# Reading a minibinder interface on a winged helix-turn-helix protein

The target, a winged helix-turn-helix domain-containing protein from an unclassified Bosea: MALTVENASFDPISRMMSVNGDHVPLSRAEGIVIERFMRSLGRVVTKEQLAESIYSFNEEYTENAVEVHVHRVRRKLESSGARPSIRTVRGLGYIMVAESTS

The starting binder, 86 residues long: MKEIIKEIVKSGKPHKEALIKLYEELGVKKVEAKKALKEVLELIIKNKDKLKDKKVKEKLAEKINELIEVNPKAAEIMIEFLAEIQ

Co-folded model of the target and the binder:
Amino acid sequence: MALTVENASFDPISRMMSVNGDHVPLSRAEGIVIERFMRSLGRVVTKEQLAESIYSFNEEYTENAVEVHVHRVRRKLESSGARPSIRTVRGLGYIMVAESTS
Amino acid sequence: MKEIIKEIVKSGKPHKEALIKLYEELGVKKVEAKKALKEVLELIIKNKDKLKDKKVKEKLAEKINELIEVNPKAAEIMIEFLAEIQ
Repeated sequence: MALTVENASFDPISRMMSVNGDHVPLSRAEGIVIERFMRSLGRVVTKEQLAESIYSFNEEYTENAVEVHVHRVRRKLESSGARPSIRTVRGLGYIMVAESTS
Repeated sequence: MKEIIKEIVKSGKPHKEALIKLYEELGVKKVEAKKALKEVLELIIKNKDKLKDKKVKEKLAEKINELIEVNPKAAEIMIEFLAEIQ
């Protein structure tokens, strides 16, 4: 079932994202990040929770790597004209909001 | 509003009178919302010297998310307060 927030959609089966019907290419990690935020819309997601979604328990990762994945997703949402945005919750993690303010 | 929160955290105890005043100022009426807000405050008070600890952050995120479900406006205020004290 596709996840939809405003003008942005993500299909968990095909792993494809679109904004206003236009395809937005995502890496594997970026797809996991988008899915996690859309499923957690309006809720704080910590960096550790994101890492648990991206990496298996056998994989090494840094917090900086998680931050890079989030930054790239944020940029793709912005450049595609998506209304939902990912905001930093200083000291806790991140939150996707359904509509960014101007 | 944040001044009442600052007083509660500074005093180290969520006194009944201060909590009642905070609930009134924020318009928090439902029992589950009062409980969720109190739990966020208690967690901040207990852990204010170690708010950067990963386990503390996870617990705070959990309690903030519980508060979001029952009173999103109060949760927004608490998120802003947490950002100020870090």

The site includes target V44, T46, V89 and L92, with charged R43, E48, E63 and R90 around them. The binder faces it mainly with helices 4 and 5. All structures here are modeled, so every effect on binding is a prediction, never a measurement. Each variant is built on and compared with the template, the best design so far.

## 1. I68→N/L82→M

Binder I68 (helix 4) grazes target G42, and binder L82 (helix 5) grazes target L92. How much do such light contacts matter?

Prediction: Binding is greatly reduced, and no reliable pose emerges. This pair alone cannot show which substitution is responsible.

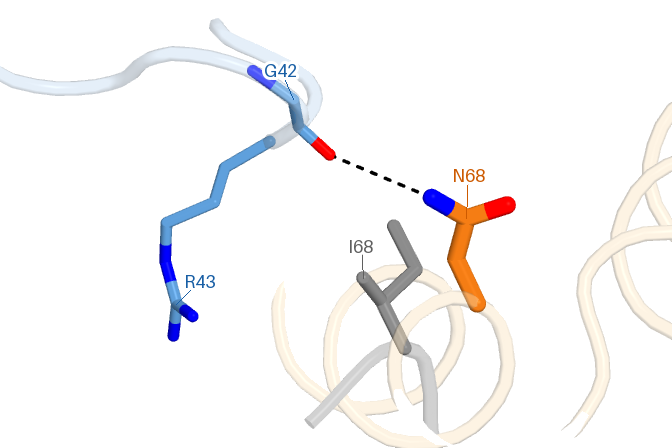
I68→N near target G42 and R43, with the old side chain gray, the new one orange and target residues blue. These views use one predicted model apiece and draw its polar contacts as dashes; the text counts only contacts that most of the models share.

## 2. E58→Q/N65→W

In helix 4, binder E58 lies near the like charges of target E48 and E52. Binder N65 packs against target R43 and V44 and hydrogen-bonds to the V44 backbone. What do a neutral amide and a large ring do here?

Prediction: Binding is sharply reduced, with the pose uncertain. Losing asparagine's hydrogen bond and adding bulk may outweigh any relief of repulsion.

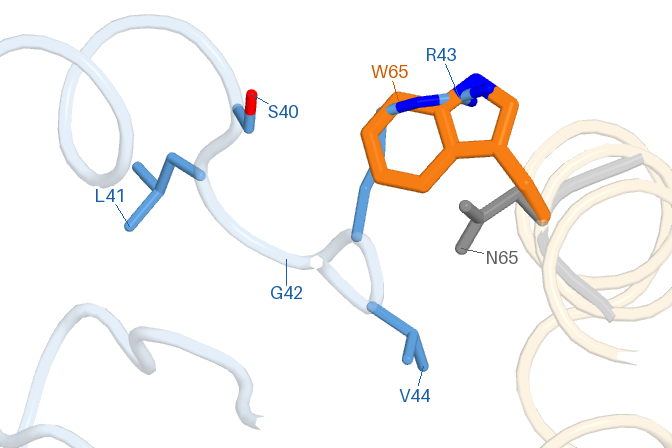
N65→W laid onto the template's pose, with target S40 through V44.

## 3. I68→V

Binder I68 only brushes target G42. What happens with one carbon fewer?

Prediction: Binding is reduced and the pose becomes unreliable. So slight a contact hardly explains this; isoleucine may also support the binder's own packing.

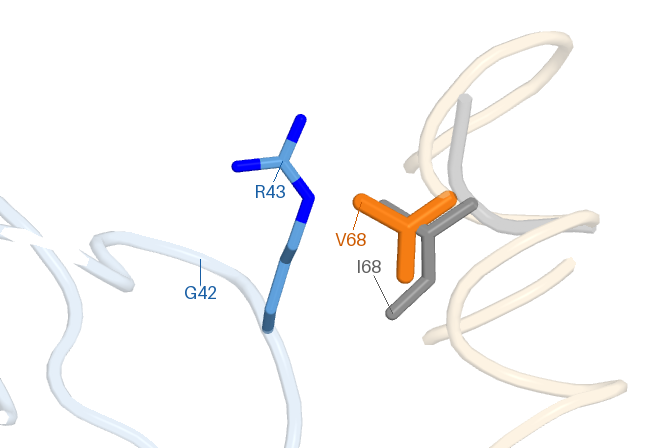
I68→V near target G42 and R43.

## 4. I68→K/I79→T

Binder I68 skims target G42, while binder I79 (helix 5) rests against target V89. How do polar replacements fare?

Prediction: Reduced binding, without a dependable pose. Lost hydrophobic packing at either position could contribute.

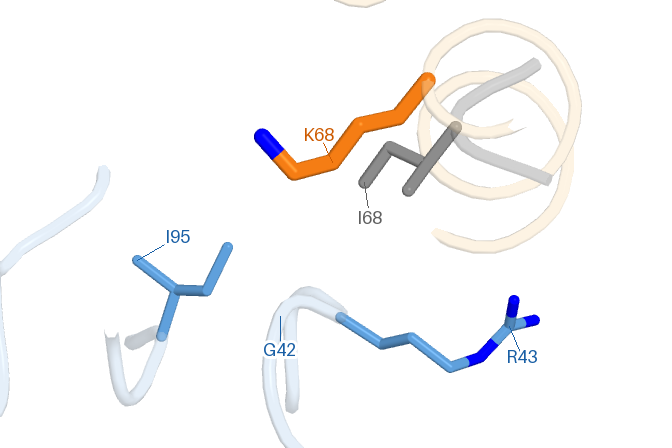
I68→K near target G42, R43 and I95.

## 5. I44→T/A83→E

Binder I44 (helix 3) has no lasting target contact. Binder A83 (helix 5) packs against target R90 and makes a backbone hydrogen bond to it. What follows from adding a hydroxyl and an acid?

Prediction: Binding is improved, and this variant becomes the template. Binder E83 packs against target R90, hydrogen-bonds to its backbone and forms a salt bridge with target R87. An acid plausibly suits this arginine-rich edge, although binder T44, still without contact, may contribute.

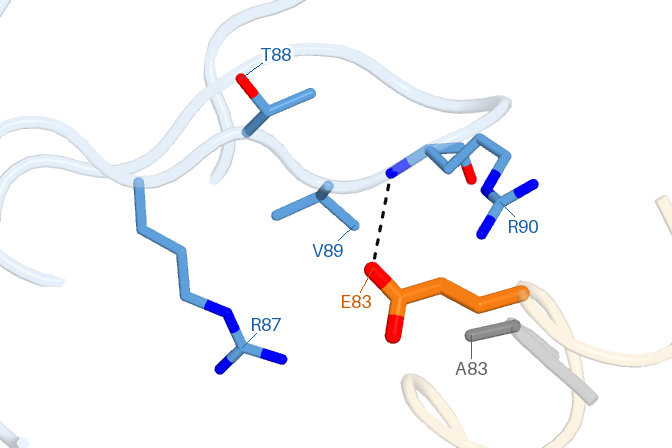
A83→E beside target R87, T88, V89 and R90.

## 6. L82→M

Binder L82 lightly touches target L92. What does a flexible, unbranched side chain do on its own?

Prediction: Binding is reduced. Methionine touches target L92 just as lightly, so the contacts offer no explanation.

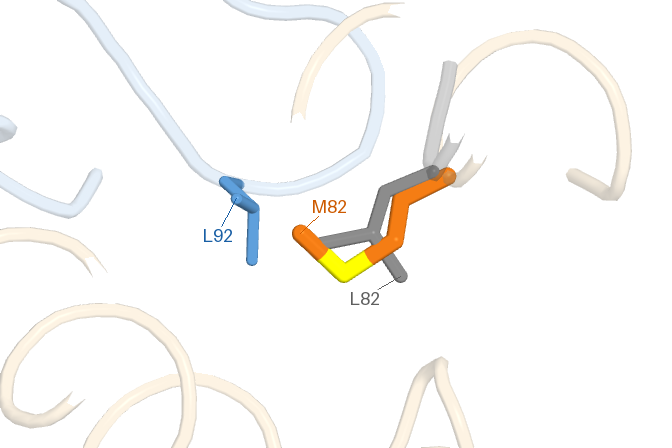
L82→M near target L92.

## 7. A61→V

Binder A61 (helix 4) sits against target V44. How does the site respond to two more methyl groups?

Prediction: The result is improved binding, and V61 joins the template. Valine reaches target V44, T46 and L92, probably filling space that alanine leaves empty. Binder K57 takes over from binder L60 in packing against target L92, and binder E83 now meets target V89.

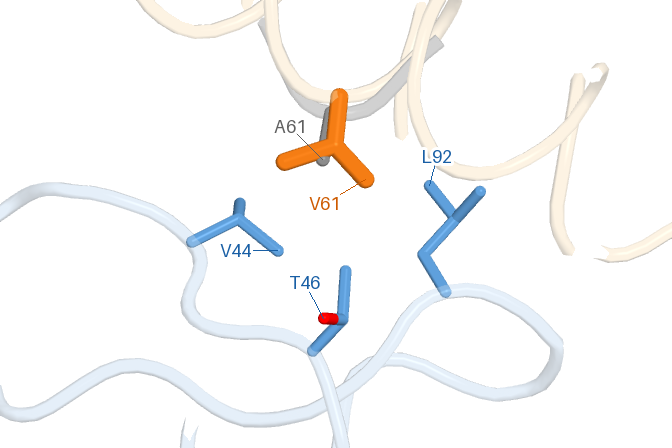
A61→V among target V44, T46 and L92.

## 8. V61→H/L82→I

Binder V61 nestles among target V44, T46 and L92, and binder L82 grazes that same leucine. What about a ring at 61 and a shifted branch at 82?

Prediction: Binding is greatly reduced, and the model settles on no pose. Histidine may be too large and polar for this patch, though its effect is not isolated.

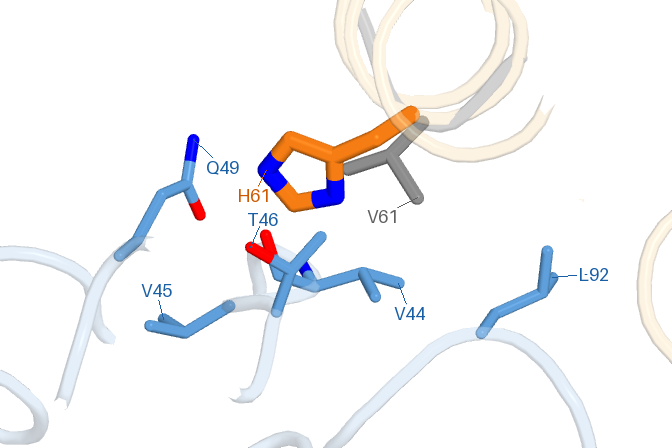
V61→H laid onto the template's pose, with target V44, V45, T46, Q49 and L92.

## 9. K54→H/I64→K

In helix 4, binder K54 packs against target E48 and forms salt bridges with it and target E63. Binder I64 brushes target V44 and L92. What if the lysine sits at 64 instead?

Prediction: Binding is strongly reduced, with no trustworthy pose. Removing a charge from acidic partners and placing one by hydrophobic residues could both be costly.

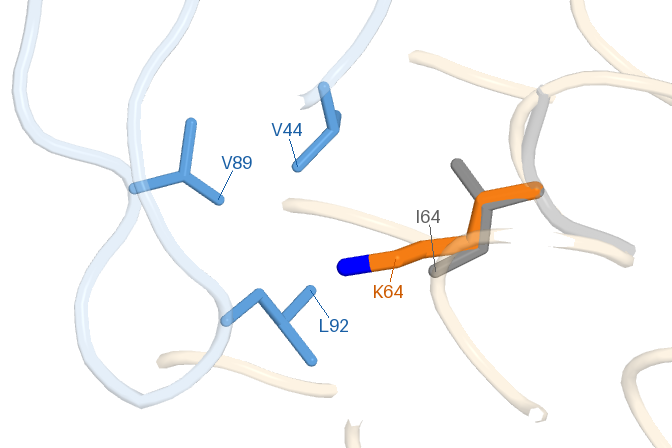
I64→K laid onto the template's pose, with target V44, V89 and L92.

## 10. Y23→F

Binder Y23 (helix 2) makes no steady contact with the target. Does its hydroxyl matter?

Prediction: Binding is essentially unchanged, and the template keeps tyrosine. Phenylalanine also stays clear of the target.

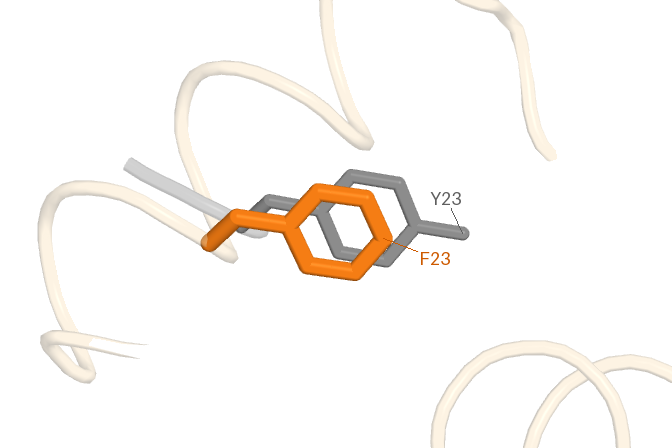
Y23→F, with no target residue close enough to draw.

## 11. V28→K

Binder V28, in a loop, likewise lacks a steady target contact. What does a charge do there?

Prediction: Binding is greatly reduced. Lysine makes no steady contact either, so the cause may be indirect, perhaps a disturbed binder fold.

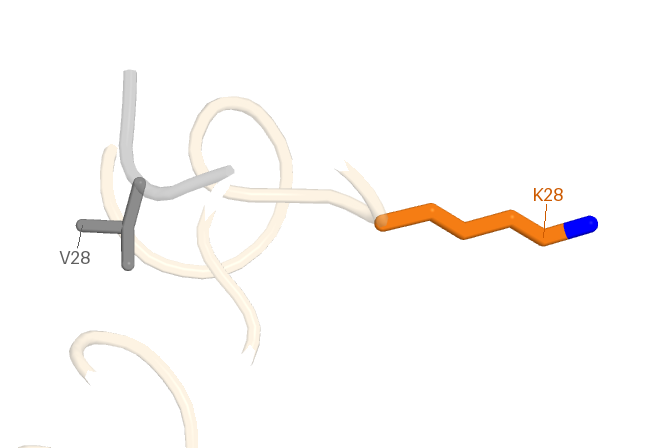
V28→K, with the old binder laid onto the new pose and no target residue nearby.

## 12. K48→G/E69→D

Binder K48, in a loop, has no regular target partner. Binder E69 (helix 4) forms a salt bridge with target R43. What comes of shortening both?

Prediction: Binding is improved, and both substitutions enter the template. Binder D69 keeps the salt bridge. Binder G48 stays out of contact, but nearby binder L51 now packs against target G91 and L92. Glycine may let the loop settle closer, though neither substitution is tested alone.

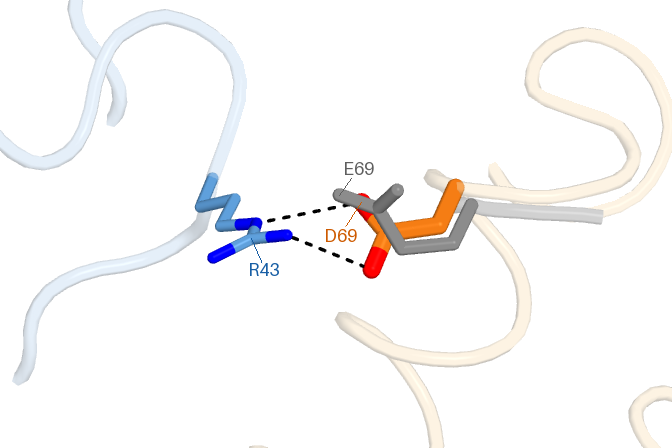
E69→D beside target R43.

## 13. I64→F/L82→M

Binder I64 now packs against target L92, while binder L82 has no steady contact. How do phenylalanine and methionine fare?

Prediction: A large reduction in binding, with the pose unresolved. The ring may crowd the interface, but L82→M is already unfavorable alone in variant 6.

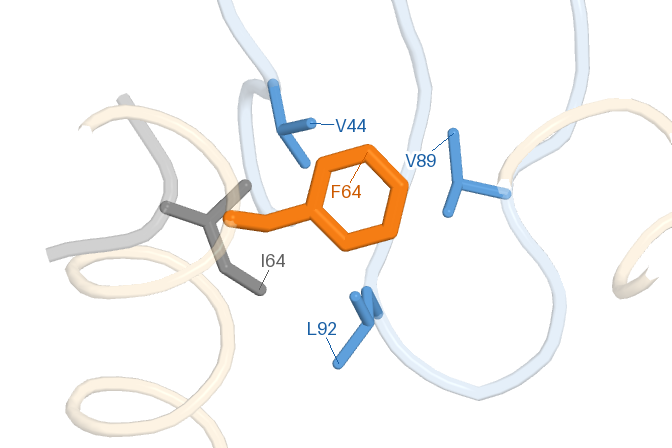
I64→F near target V44, V89 and L92.

## 14. I64→F/I85→V

Binder I64 leans on target L92, and binder I85 (helix 5) has no lasting contact. What does the ring do with a different companion?

Prediction: Again binding is greatly reduced and no clear pose forms. Phenylalanine is the shared feature, which suggests, without proving, that it fits poorly.

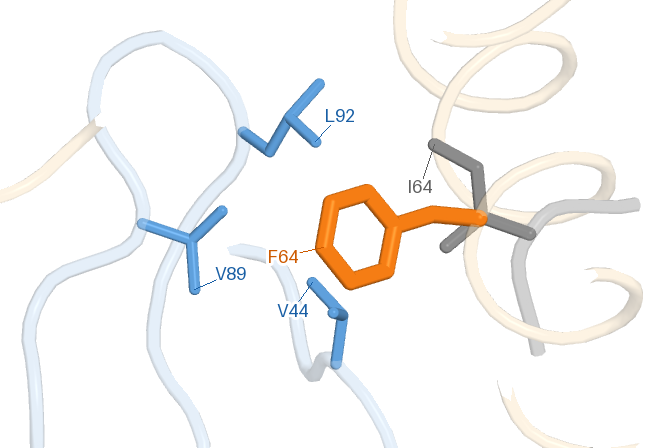
I64→F in this variant, with target V44, V89 and L92.

## 15. I68→N

Binder I68 now grazes target G42, R43, V44 and I95. What does asparagine do by itself?

Prediction: Binding is sharply reduced. Binder N68 hydrogen-bonds to the backbone of target G42, and binder Q86 gains packing against target R90. However, binder N65 stops packing against target V44, and binder E83 loses a backbone hydrogen bond to target R90. Together with the valine and lysine variants, this suggests that isoleucine's hydrophobic bulk helps seat the binder.

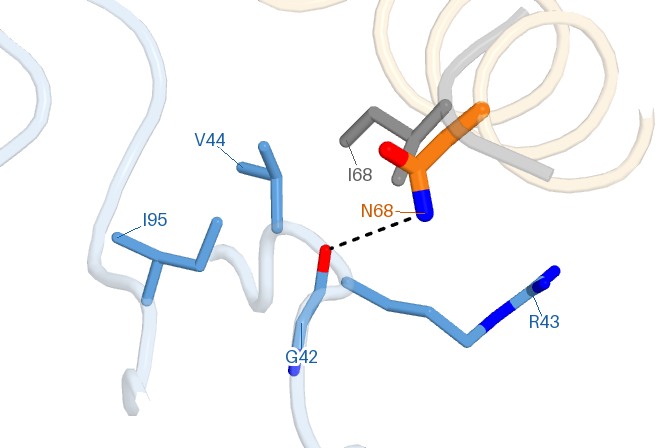
I68→N among target G42, R43, V44 and I95.

## 16. D49→E/I68→N

Binder D49, in a loop, has no steady contact, and binder I68 skims target G42, R43, V44 and I95. Does a longer acid at 49 alter the picture?

Prediction: Binding is greatly reduced here too. Binder E49 finds no partner. Binder N68 again bonds to the backbone of target G42 while binder N65 loses its packing on target V44, so asparagine is the likely cause.

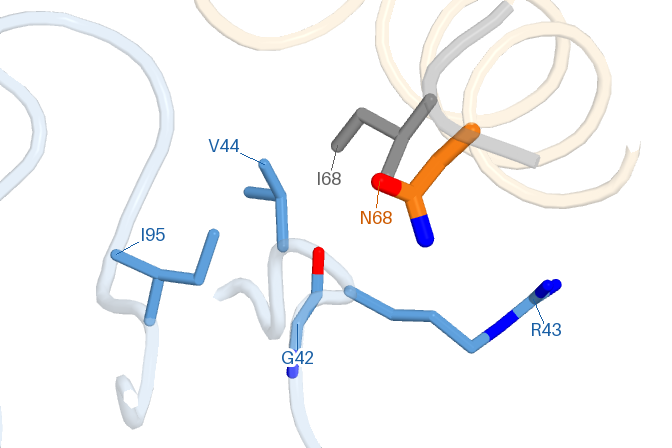
I68→N in this variant, with target G42, R43, V44 and I95.

## 17. K57→E/E76→S

Binder K57 (helix 4) lies against target T46 and L92 and forms a salt bridge with target E48. Binder E76 (helix 5) has no steady contact. What follows from reversing one charge and removing the other?

Prediction: Strongly reduced binding, with no reliable pose. Glutamate at 57 probably repels target E48, although the serine may play a part.

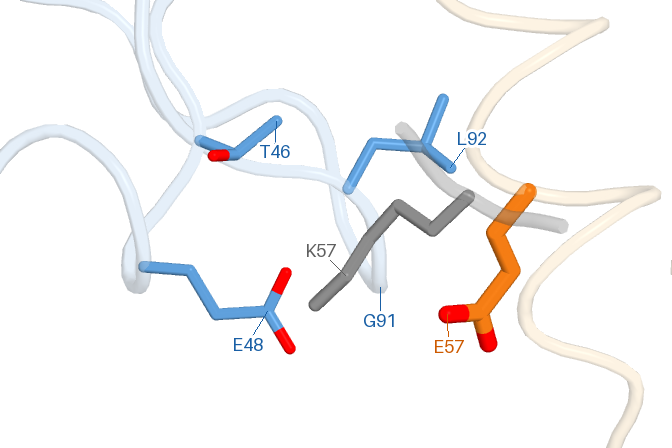
K57→E near target T46, E48, G91 and L92.

## 18. N65→Q/E76→W

Binder N65 packs against target R43 and V44 and hydrogen-bonds to the V44 backbone; binder E76 stays clear. How do a longer amide and a tryptophan fare?

Prediction: Binding is greatly reduced and the pose is uncertain. Like tryptophan at 65 in variant 2, glutamine may be too large for that backbone bond, but neither is tested alone.

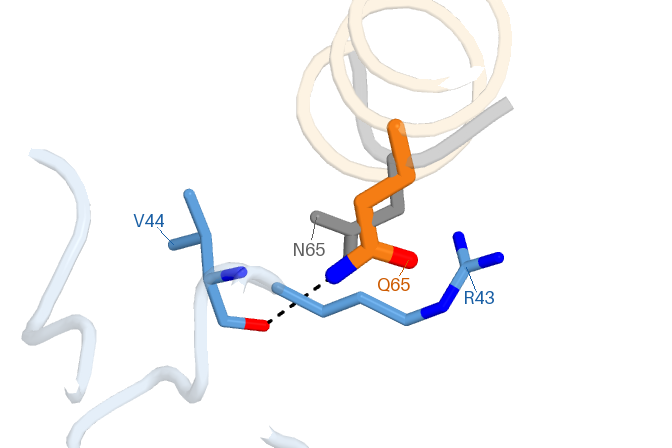
N65→Q beside target R43 and V44.

## What this target wants from a binder

The best design is variant 12: MKEIIKEIVKSGKPHKEALIKLYEELGVKKVEAKKALKEVLELTIKNGDKLKDKKVKEKLVEKINELIDVNPKAAEIMIEFLEEIQ

It carries I44→T/K48→G/A61→V/E69→D/A83→E. Predicted binding is greatly improved over the start, and the interface is modeled with confidence.

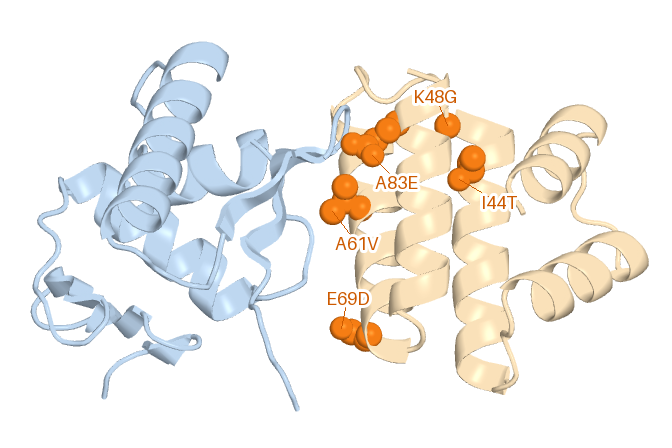
The final complex, with the target pale blue, the binder pale orange and the substituted side chains as orange spheres.

The predictions favor medium-sized aliphatic side chains at the center: binder V61 against target V44, T46 and L92, binder I64 against target L92, and binder L51 against target G91 and L92. Alongside them, binder N65 supplies a short amide for the backbone of target V44.

Around that center, they favor complementary charges and polar contacts. Binder K54 and K57 pair with target E48, and binder D69 with target R43. Binder E83 packs against target V89 and R90 and hydrogen-bonds to the R90 backbone; its earlier salt bridge to target R87 is not a steady feature of the final model.

The predictions argue against larger side chains at binder positions 61, 64 and 65, and against giving up the lysines at 54 and 57, though this evidence comes from paired substitutions. Single substitutions also favor keeping binder V28, I68 and L82, even though these residues touch the target little or not at all.